Student: The target is a family 25 glycosyl hydrolase from Clostridia, with this sequence: MKGGGFVGAFGIDVSSLQGNVEWPEVKRAGVGFAMLRAGFGSGSIDVQFRRNAQECARNGIPFGAYWLSYACAPEMAREEARQCLEIMEDYQVAYPVCIAFGQDSVRYVRSRGVTVTRELATRIVEAFCGRVEEAGCSAMYYSGPDFLERMFDGRLREKYALWFAGDAGRAGDGDIAMWQYSRRGKVSGIDGDAGLDLAFCGEAGTGGEAIGSTI

The starting nanobody is: QVQLQESGGGLVQAGGSLRLSCAASGGTVPLPTMGWFRQAPGKEREFVAASIWGVEDPYYADSVRGRFTISRDNAKNTVYLEMNSLKPEDTAVYYCAASVFPTSGELRESEVDFWGQGTQVTVSS

The two are predicted to dock like this:
């Protein structure tokens, strides 16, 4: 993972679970980008998203959005993407739009009587990411090492940017666009835990501009 | 260019305490990992402690665990090493070190992007 020539931007990820974030303090702490939960499931908007997006803009913190998927089928994931994009349209979103389909997603899908296969999980991510790209935005998906190996087909890594969550020793081979290196970050301006992220850029750590310039 | 400046070294009796400081300047990029190495006369430089930005639990070498405490002041872009119960074996030049990436454990020399000039700590018997 380490070597000469790597360029990273340091960031955080938050949702309504962090309450009222003090964004000027977050900026002063050196945070260079944020990933903000826009919503989850079918049309549930994160109650802090609009405040967080406005405050990021006011404080010069470029941001992206993520959606906690509860899609049971690809067409539902495509609708989740549409809803995410609709909420975002009032803002300049410089970082990717990301689907999070993880253990909570699997648990929900199973509770609806649907078997979660590798193909279904992969198609859900493709449907979300495809819809995001149709809108001219950068698409991304979030995964830890177990989901990468067990629940997703390798074709996703060839098609879409990966937001990897896990220990540095489990980062594996292949390109990673963003690395969540902790879920228990202590950040000035935030009560409780936040995600800690490092964004990689092949050209200069300007990923926010390059990623978000199509919105 | 990022520069690291140590201070706080000196002479202390065994059982005593010292506090080292390392201030980072010259860059606008946060330094995810900051830490300390030391080099005793005639020995290789060895890892002492590391603090990763935003991560609550620091990493320590076994030889200092429980005696040394690393901390950060992010507003001042400064890392500290509080050294207690000092032993003659702790006598060394102490180097501040930083990486532009978070580490998963001990900070290795190969992972260090910036070094300080070093500060002498001498523990007398």

Every structure and binding outcome here is a prediction from a modeled interface, not a measurement.

What does S99->A/E111->D, in the nanobody's CDR3, do?

Tutor: Predicted affinity decreases, so the starting sequence remains the working design. Neither version has a reliable placement on the target, so contacts cannot explain the effect of changing positions 99 and 111 (numbering is sequential along each chain).

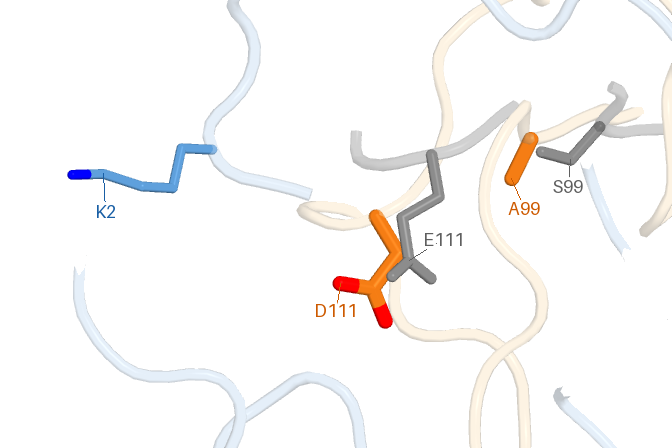
S99->A/E111->D near target K2, with old side chains in gray, new ones in orange and target residues in blue. In every panel, a dashed line is a polar contact in that particular model; only those that persist from model to model count as bonds in the text.

Student: What about P32->I in CDR1 together with D57->E in CDR2?

Tutor: Predicted affinity increases, and both mutations enter the working design. The nanobody now settles into a defined position, with I32 against target F10, Y181 and L198, while its E57 makes no lasting contact. A branched hydrocarbon suits that aromatic and aliphatic patch, so I32 is the likelier contributor, although this step does not separate the two.

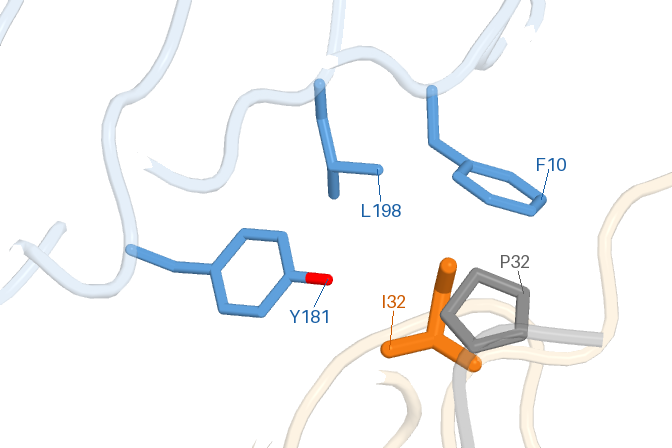
P32->I with target F10, Y181 and L198.

Student: How does I32->S/G54->R, in the same two loops, fare?

Tutor: There is a large decrease in predicted affinity, and the pair is discarded. The model no longer places the binder with confidence. Serine probably cannot cover the nonpolar patch as I32 does. Binder G54 forms a backbone-to-backbone hydrogen bond with target K186, and arginine may crowd that close approach. Either mutation could be responsible.

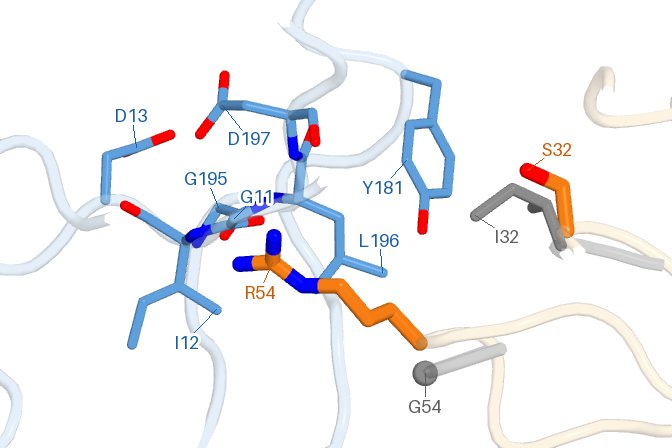
I32->S/G54->R laid onto the earlier design's pose, with target residues including I12, D13, Y181 and L196.

Student: And T103->V in CDR3?

Tutor: Predicted affinity is essentially unchanged, so T103 stays. Neither side chain touches the target consistently, which may be why exchanging a hydroxyl for a methyl matters little.

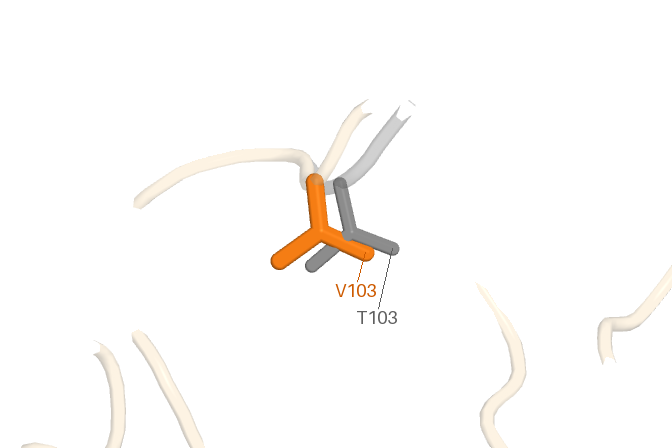
T103->V, with no target residue close enough to be drawn.

Student: What happens with P30->G/F101->R, in CDR1 and CDR3?

Tutor: Predicted affinity holds about level, and neither mutation is kept. Binder P30 rests on target V7 and F10, whereas glycine only grazes F10. Binder F101 lies against target M1, V7 and F200, whereas arginine just brushes F6 and L198. New packing between binder V55 and target Y181 may offset those losses.

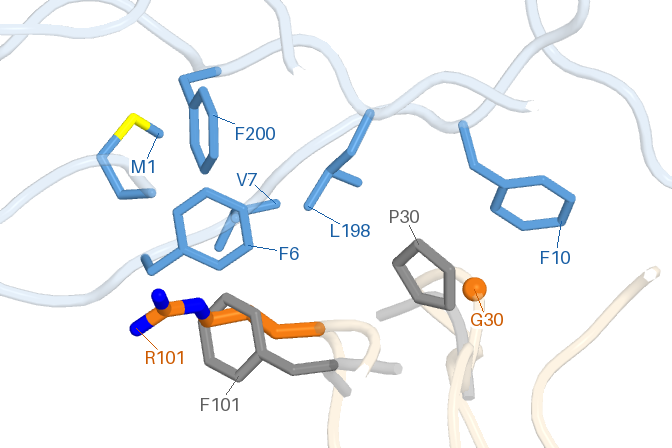
P30->G/F101->R with target M1, F6, V7, F10, L198 and F200.

Student: What about V29->T/P102->L, again in CDR1 and CDR3?

Tutor: Predicted affinity decreases sharply, so the working design stands. The variant has no dependable binding position. Binder V29 has no stable contact to lose, but P102 sits against target W179 and Y181. Proline packs well on aromatic rings and restrains a loop, so its loss is the more plausible cause, though it is not tested alone.

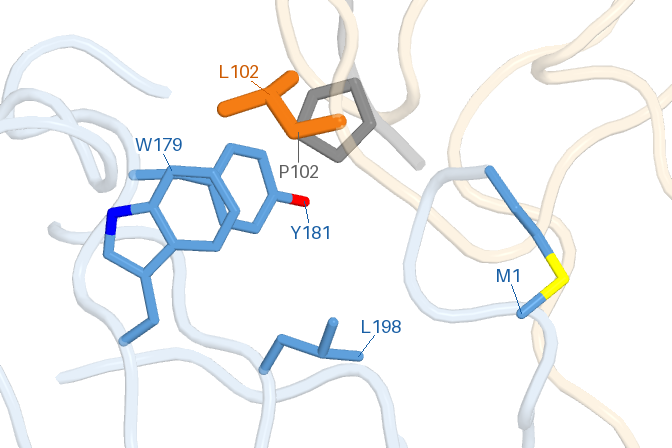
P102->L with target M1, W179, Y181 and L198.

Student: What does W53->Y do in CDR2?

Tutor: It increases predicted affinity and is carried forward. Tryptophan spreads across target F10, A29, V31, V187 and L196. Tyrosine retains only the F10 packing, but adds a hydrogen bond to the backbone of target A29, and its own backbone still bonds to target Y181. A well-placed polar group seems to be worth more here than a broader ring.

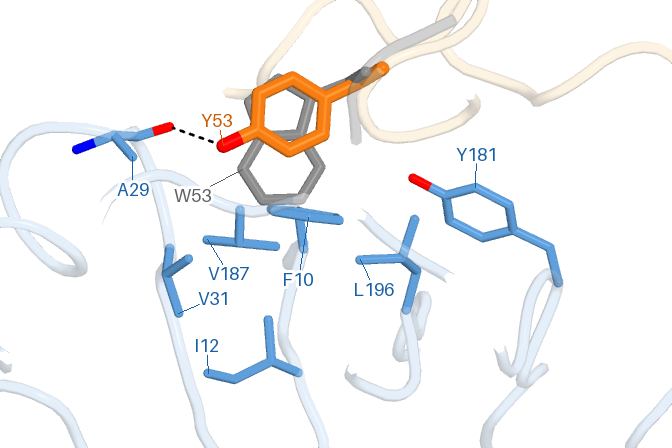
W53->Y with target residues including F10, A29, V31 and Y181.

Student: And E56->Y, further along that loop?

Tutor: Predicted affinity decreases greatly, and E56 is retained. The glutamate lies against target K186, while the tyrosine variant cannot be placed reliably. The bulky ring may fit poorly beside that lysine, but this is an inference.

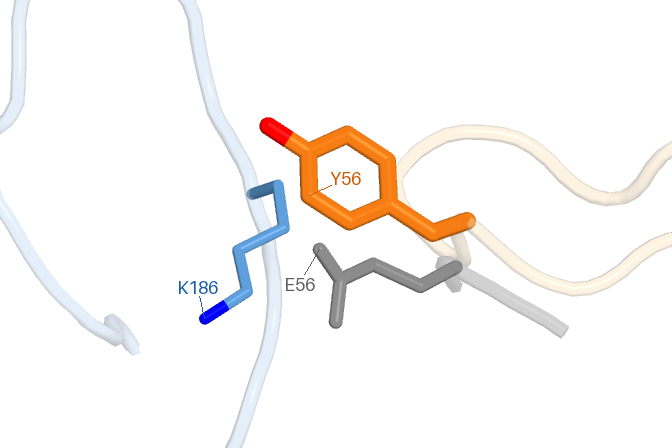
E56->Y with target K186.

Student: How about F101->L/E111->D in CDR3?

Tutor: This step increases predicted affinity, and both mutations join the working design. Binder F101 contacts target V7 and F200, and leucine contacts F6 and F200, still a hydrophobic match. Binder D111 brushes target M1, where glutamate has no regular contact, and binder I52 gains packing on target Y181. The gain cannot be assigned to either mutation alone.

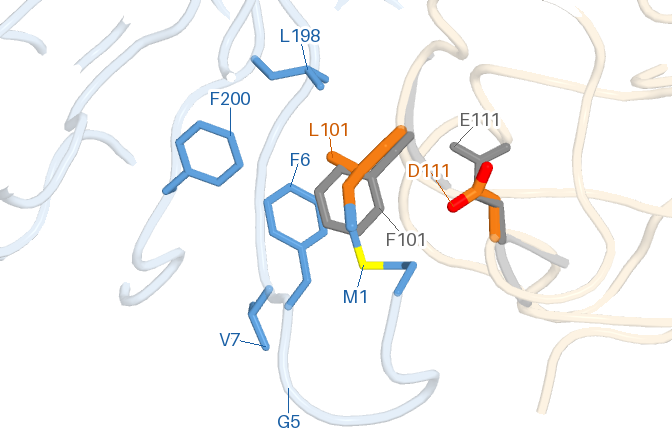
F101->L/E111->D with target residues including M1, F6, V7 and F200.

Student: What comes of Y53->R/V55->L in CDR2?

Tutor: Predicted affinity increases, and the pair is adopted. Arginine, with its hydrocarbon stem and polar tip, preserves tyrosine's packing on target F10 and the hydrogen bonds to A29 and Y181. Binder position 55 still skims target S182 and L196, but no longer Y181. Elsewhere, binder P30 gains packing on target V7 and A9, while binder I52 loses its packing on Y181. The benefit may come from this reseating, since the mutated residues gain no contacts.

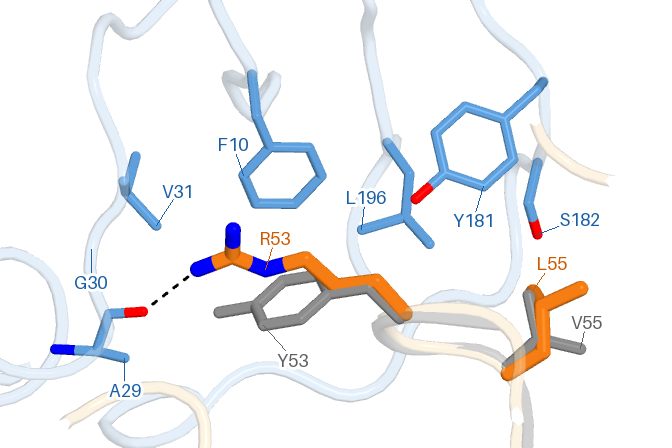
Y53->R/V55->L with target residues including F10, A29, Y181, S182 and L196.

Student: And V100->F/L101->Y in CDR3?

Tutor: Predicted affinity decreases, so both are dropped. Like valine, binder F100 only grazes target V7 and L198. Binder Y101 keeps target F200 and adds V7 packing and a hydrogen bond to the G5 backbone. However, binder P30 loses its packing on target V7 and A9, so gains in one loop may come at another's expense.

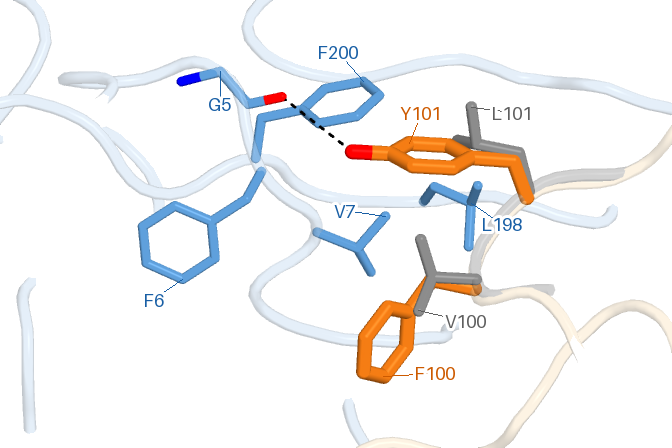
V100->F/L101->Y with target G5, F6, V7, L198 and F200.

Student: What does R53->Q/L55->G do in CDR2?

Tutor: It brings a large decrease in predicted affinity and is not kept. The contacts do not explain this well. Glutamine keeps arginine's interactions, glycine trades faint contacts with target S182 and L196 for one with K186, and binder E56 even gains a salt bridge to target R184. A second glycine next to binder G54 might make the loop too flexible.

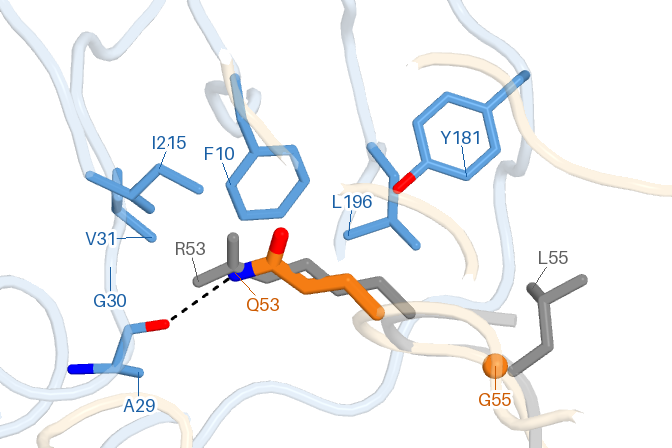
R53->Q/L55->G with target residues including F10, A29, Y181 and L196.

Student: How does P30->V/V100->M, in CDR1 and CDR3, compare?

Tutor: Predicted affinity decreases, leaving the working design as it is. Binder P30 covers target V7, A9 and F10, but valine reaches only F10. Methionine lightly touches target F6 and L198 instead of V7 and L198, which probably does little to compensate.

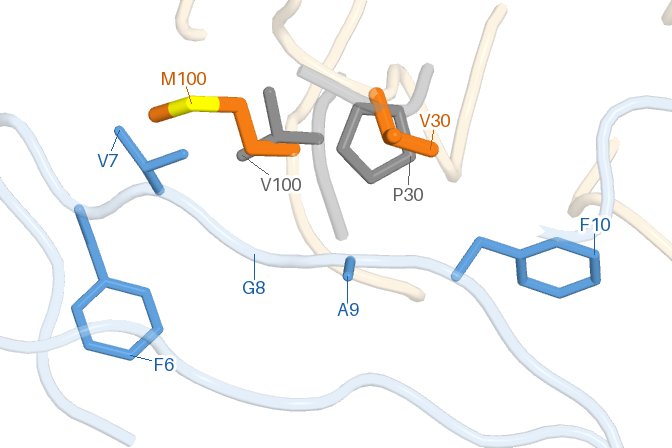
P30->V/V100->M with target F6, V7, G8, A9 and F10.

Student: What about I32->M/G54->Q, in CDR1 and CDR2?

Tutor: Predicted affinity decreases steeply, and the pair is set aside. No trustworthy pose remains. The mutations may disturb I32's fit against target F10, Y181 and L198, or G54's backbone bond to target K186. Both steps at these positions change them together, so their separate importance is unresolved.

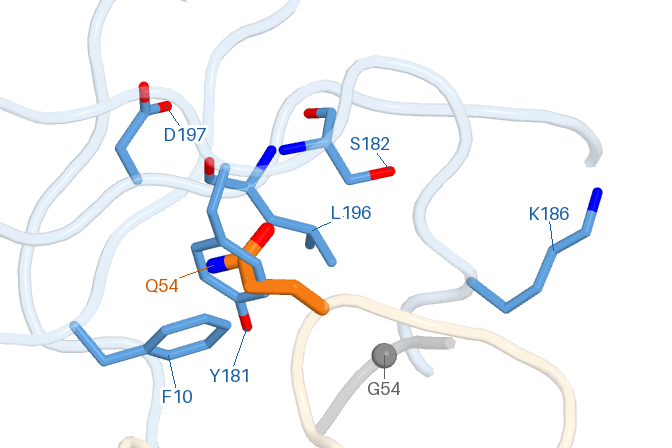
G54->Q laid onto the earlier design's pose, with target residues including Y181, S182, K186 and L196.

Student: And L101->V in CDR3?

Tutor: There is no appreciable change in predicted affinity, and L101 stays. The shorter side chain meets target L198 instead of F200. Binder V29 picks up target V7, while binder P30 shifts from V7 to G8, apparently an even exchange.

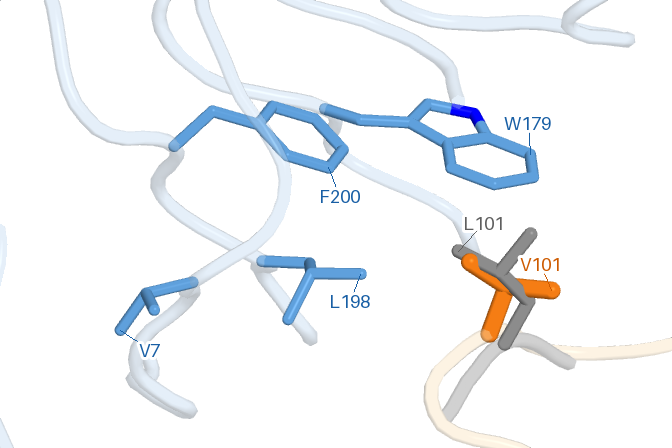
L101->V with target V7, W179, L198 and F200.

Student: What happens with R53->W/V100->P, in CDR2 and CDR3?

Tutor: Predicted affinity decreases by a wide margin, so neither is adopted. Tryptophan regains its broad packing but loses the hydrogen bond to target A29, consistent with the earlier comparison against tyrosine. Proline keeps valine's light touch on target V7 and L198, yet could strain the CDR3 backbone. Both may contribute.

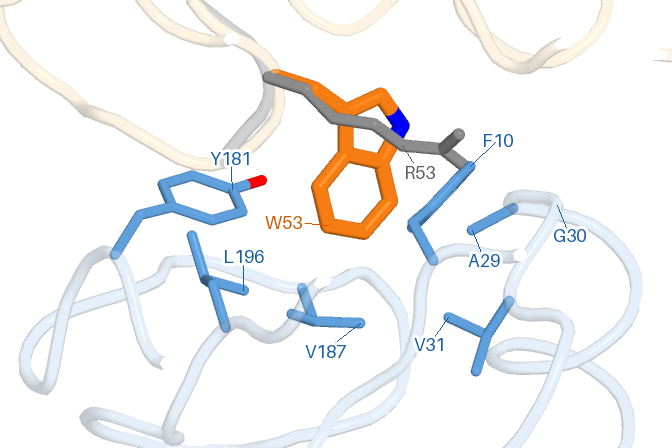
R53->W with target residues including F10, A29, V31, V187 and L196.

Student: And E56->Q in CDR2?

Tutor: Predicted affinity stays about the same, and E56 remains. Glutamine rests against target K186 just as glutamate does, suggesting that the negative charge is dispensable and that tyrosine's problem is its size or shape.

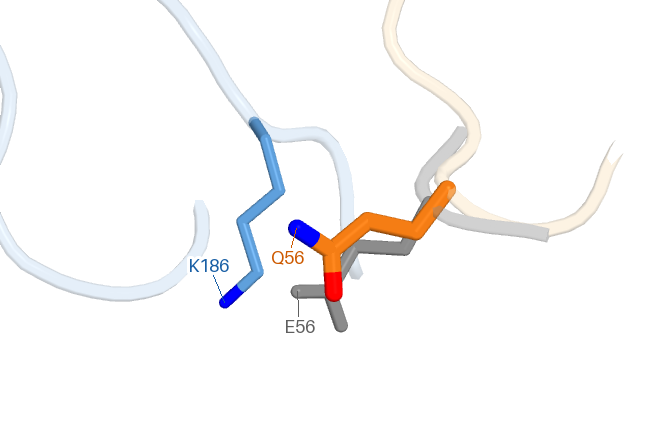
E56->Q with target K186.

Student: Which design comes out best overall?

Tutor: It carries P32->I/W53->R/V55->L/D57->E/F101->L/E111->D. Its predicted affinity is far above that of the start, and its interface is modeled with moderate confidence. Its sequence is: QVQLQESGGGLVQAGGSLRLSCAASGGTVPLITMGWFRQAPGKEREFVAASIRGLEEPYYADSVRGRFTISRDNAKNTVYLEMNSLKPEDTAVYYCAASVLPTSGELRESDVDFWGQGTQVTVSS

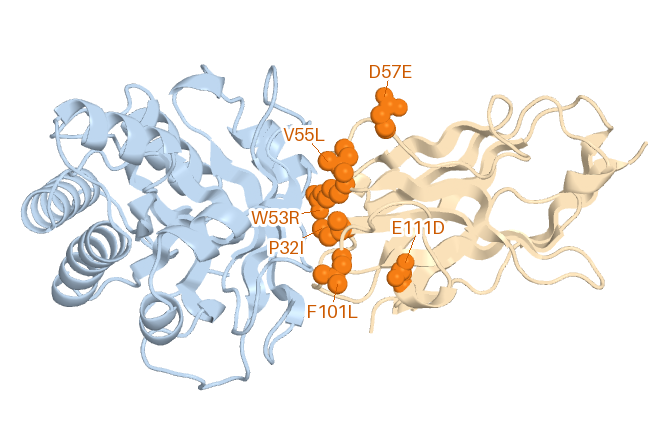
The whole final complex, with the target in pale blue, the binder in pale orange and side chains that differ from the start as orange spheres.

Student: So what does this target want from a binder?

Tutor: The predictions favor compact nonpolar side chains over the target's hydrophobic strands. In CDR1, P30 covers target V7, A9 and F10, and I32 covers F10, Y181 and L198. In CDR3, P102 meets target W179, Y181 and L198, and L101 meets F200, although valine does about as well at 101.

In CDR2, they favor arginine or tyrosine at 53, packing on target F10 while hydrogen bonding to the A29 backbone, though those contacts alone are no guarantee. Binder G54 bonds to the backbone of target K186, and glutamate or glutamine at 56 lies against that lysine. Framework N74 adds packing on target A29.

They disfavor tryptophan at binder position 53 and tyrosine at 56. With less certainty, because the mutations come in pairs, they also argue against replacing I32 and G54 together, losing P102, putting glycine at 55, or exchanging V100 for a larger residue or proline.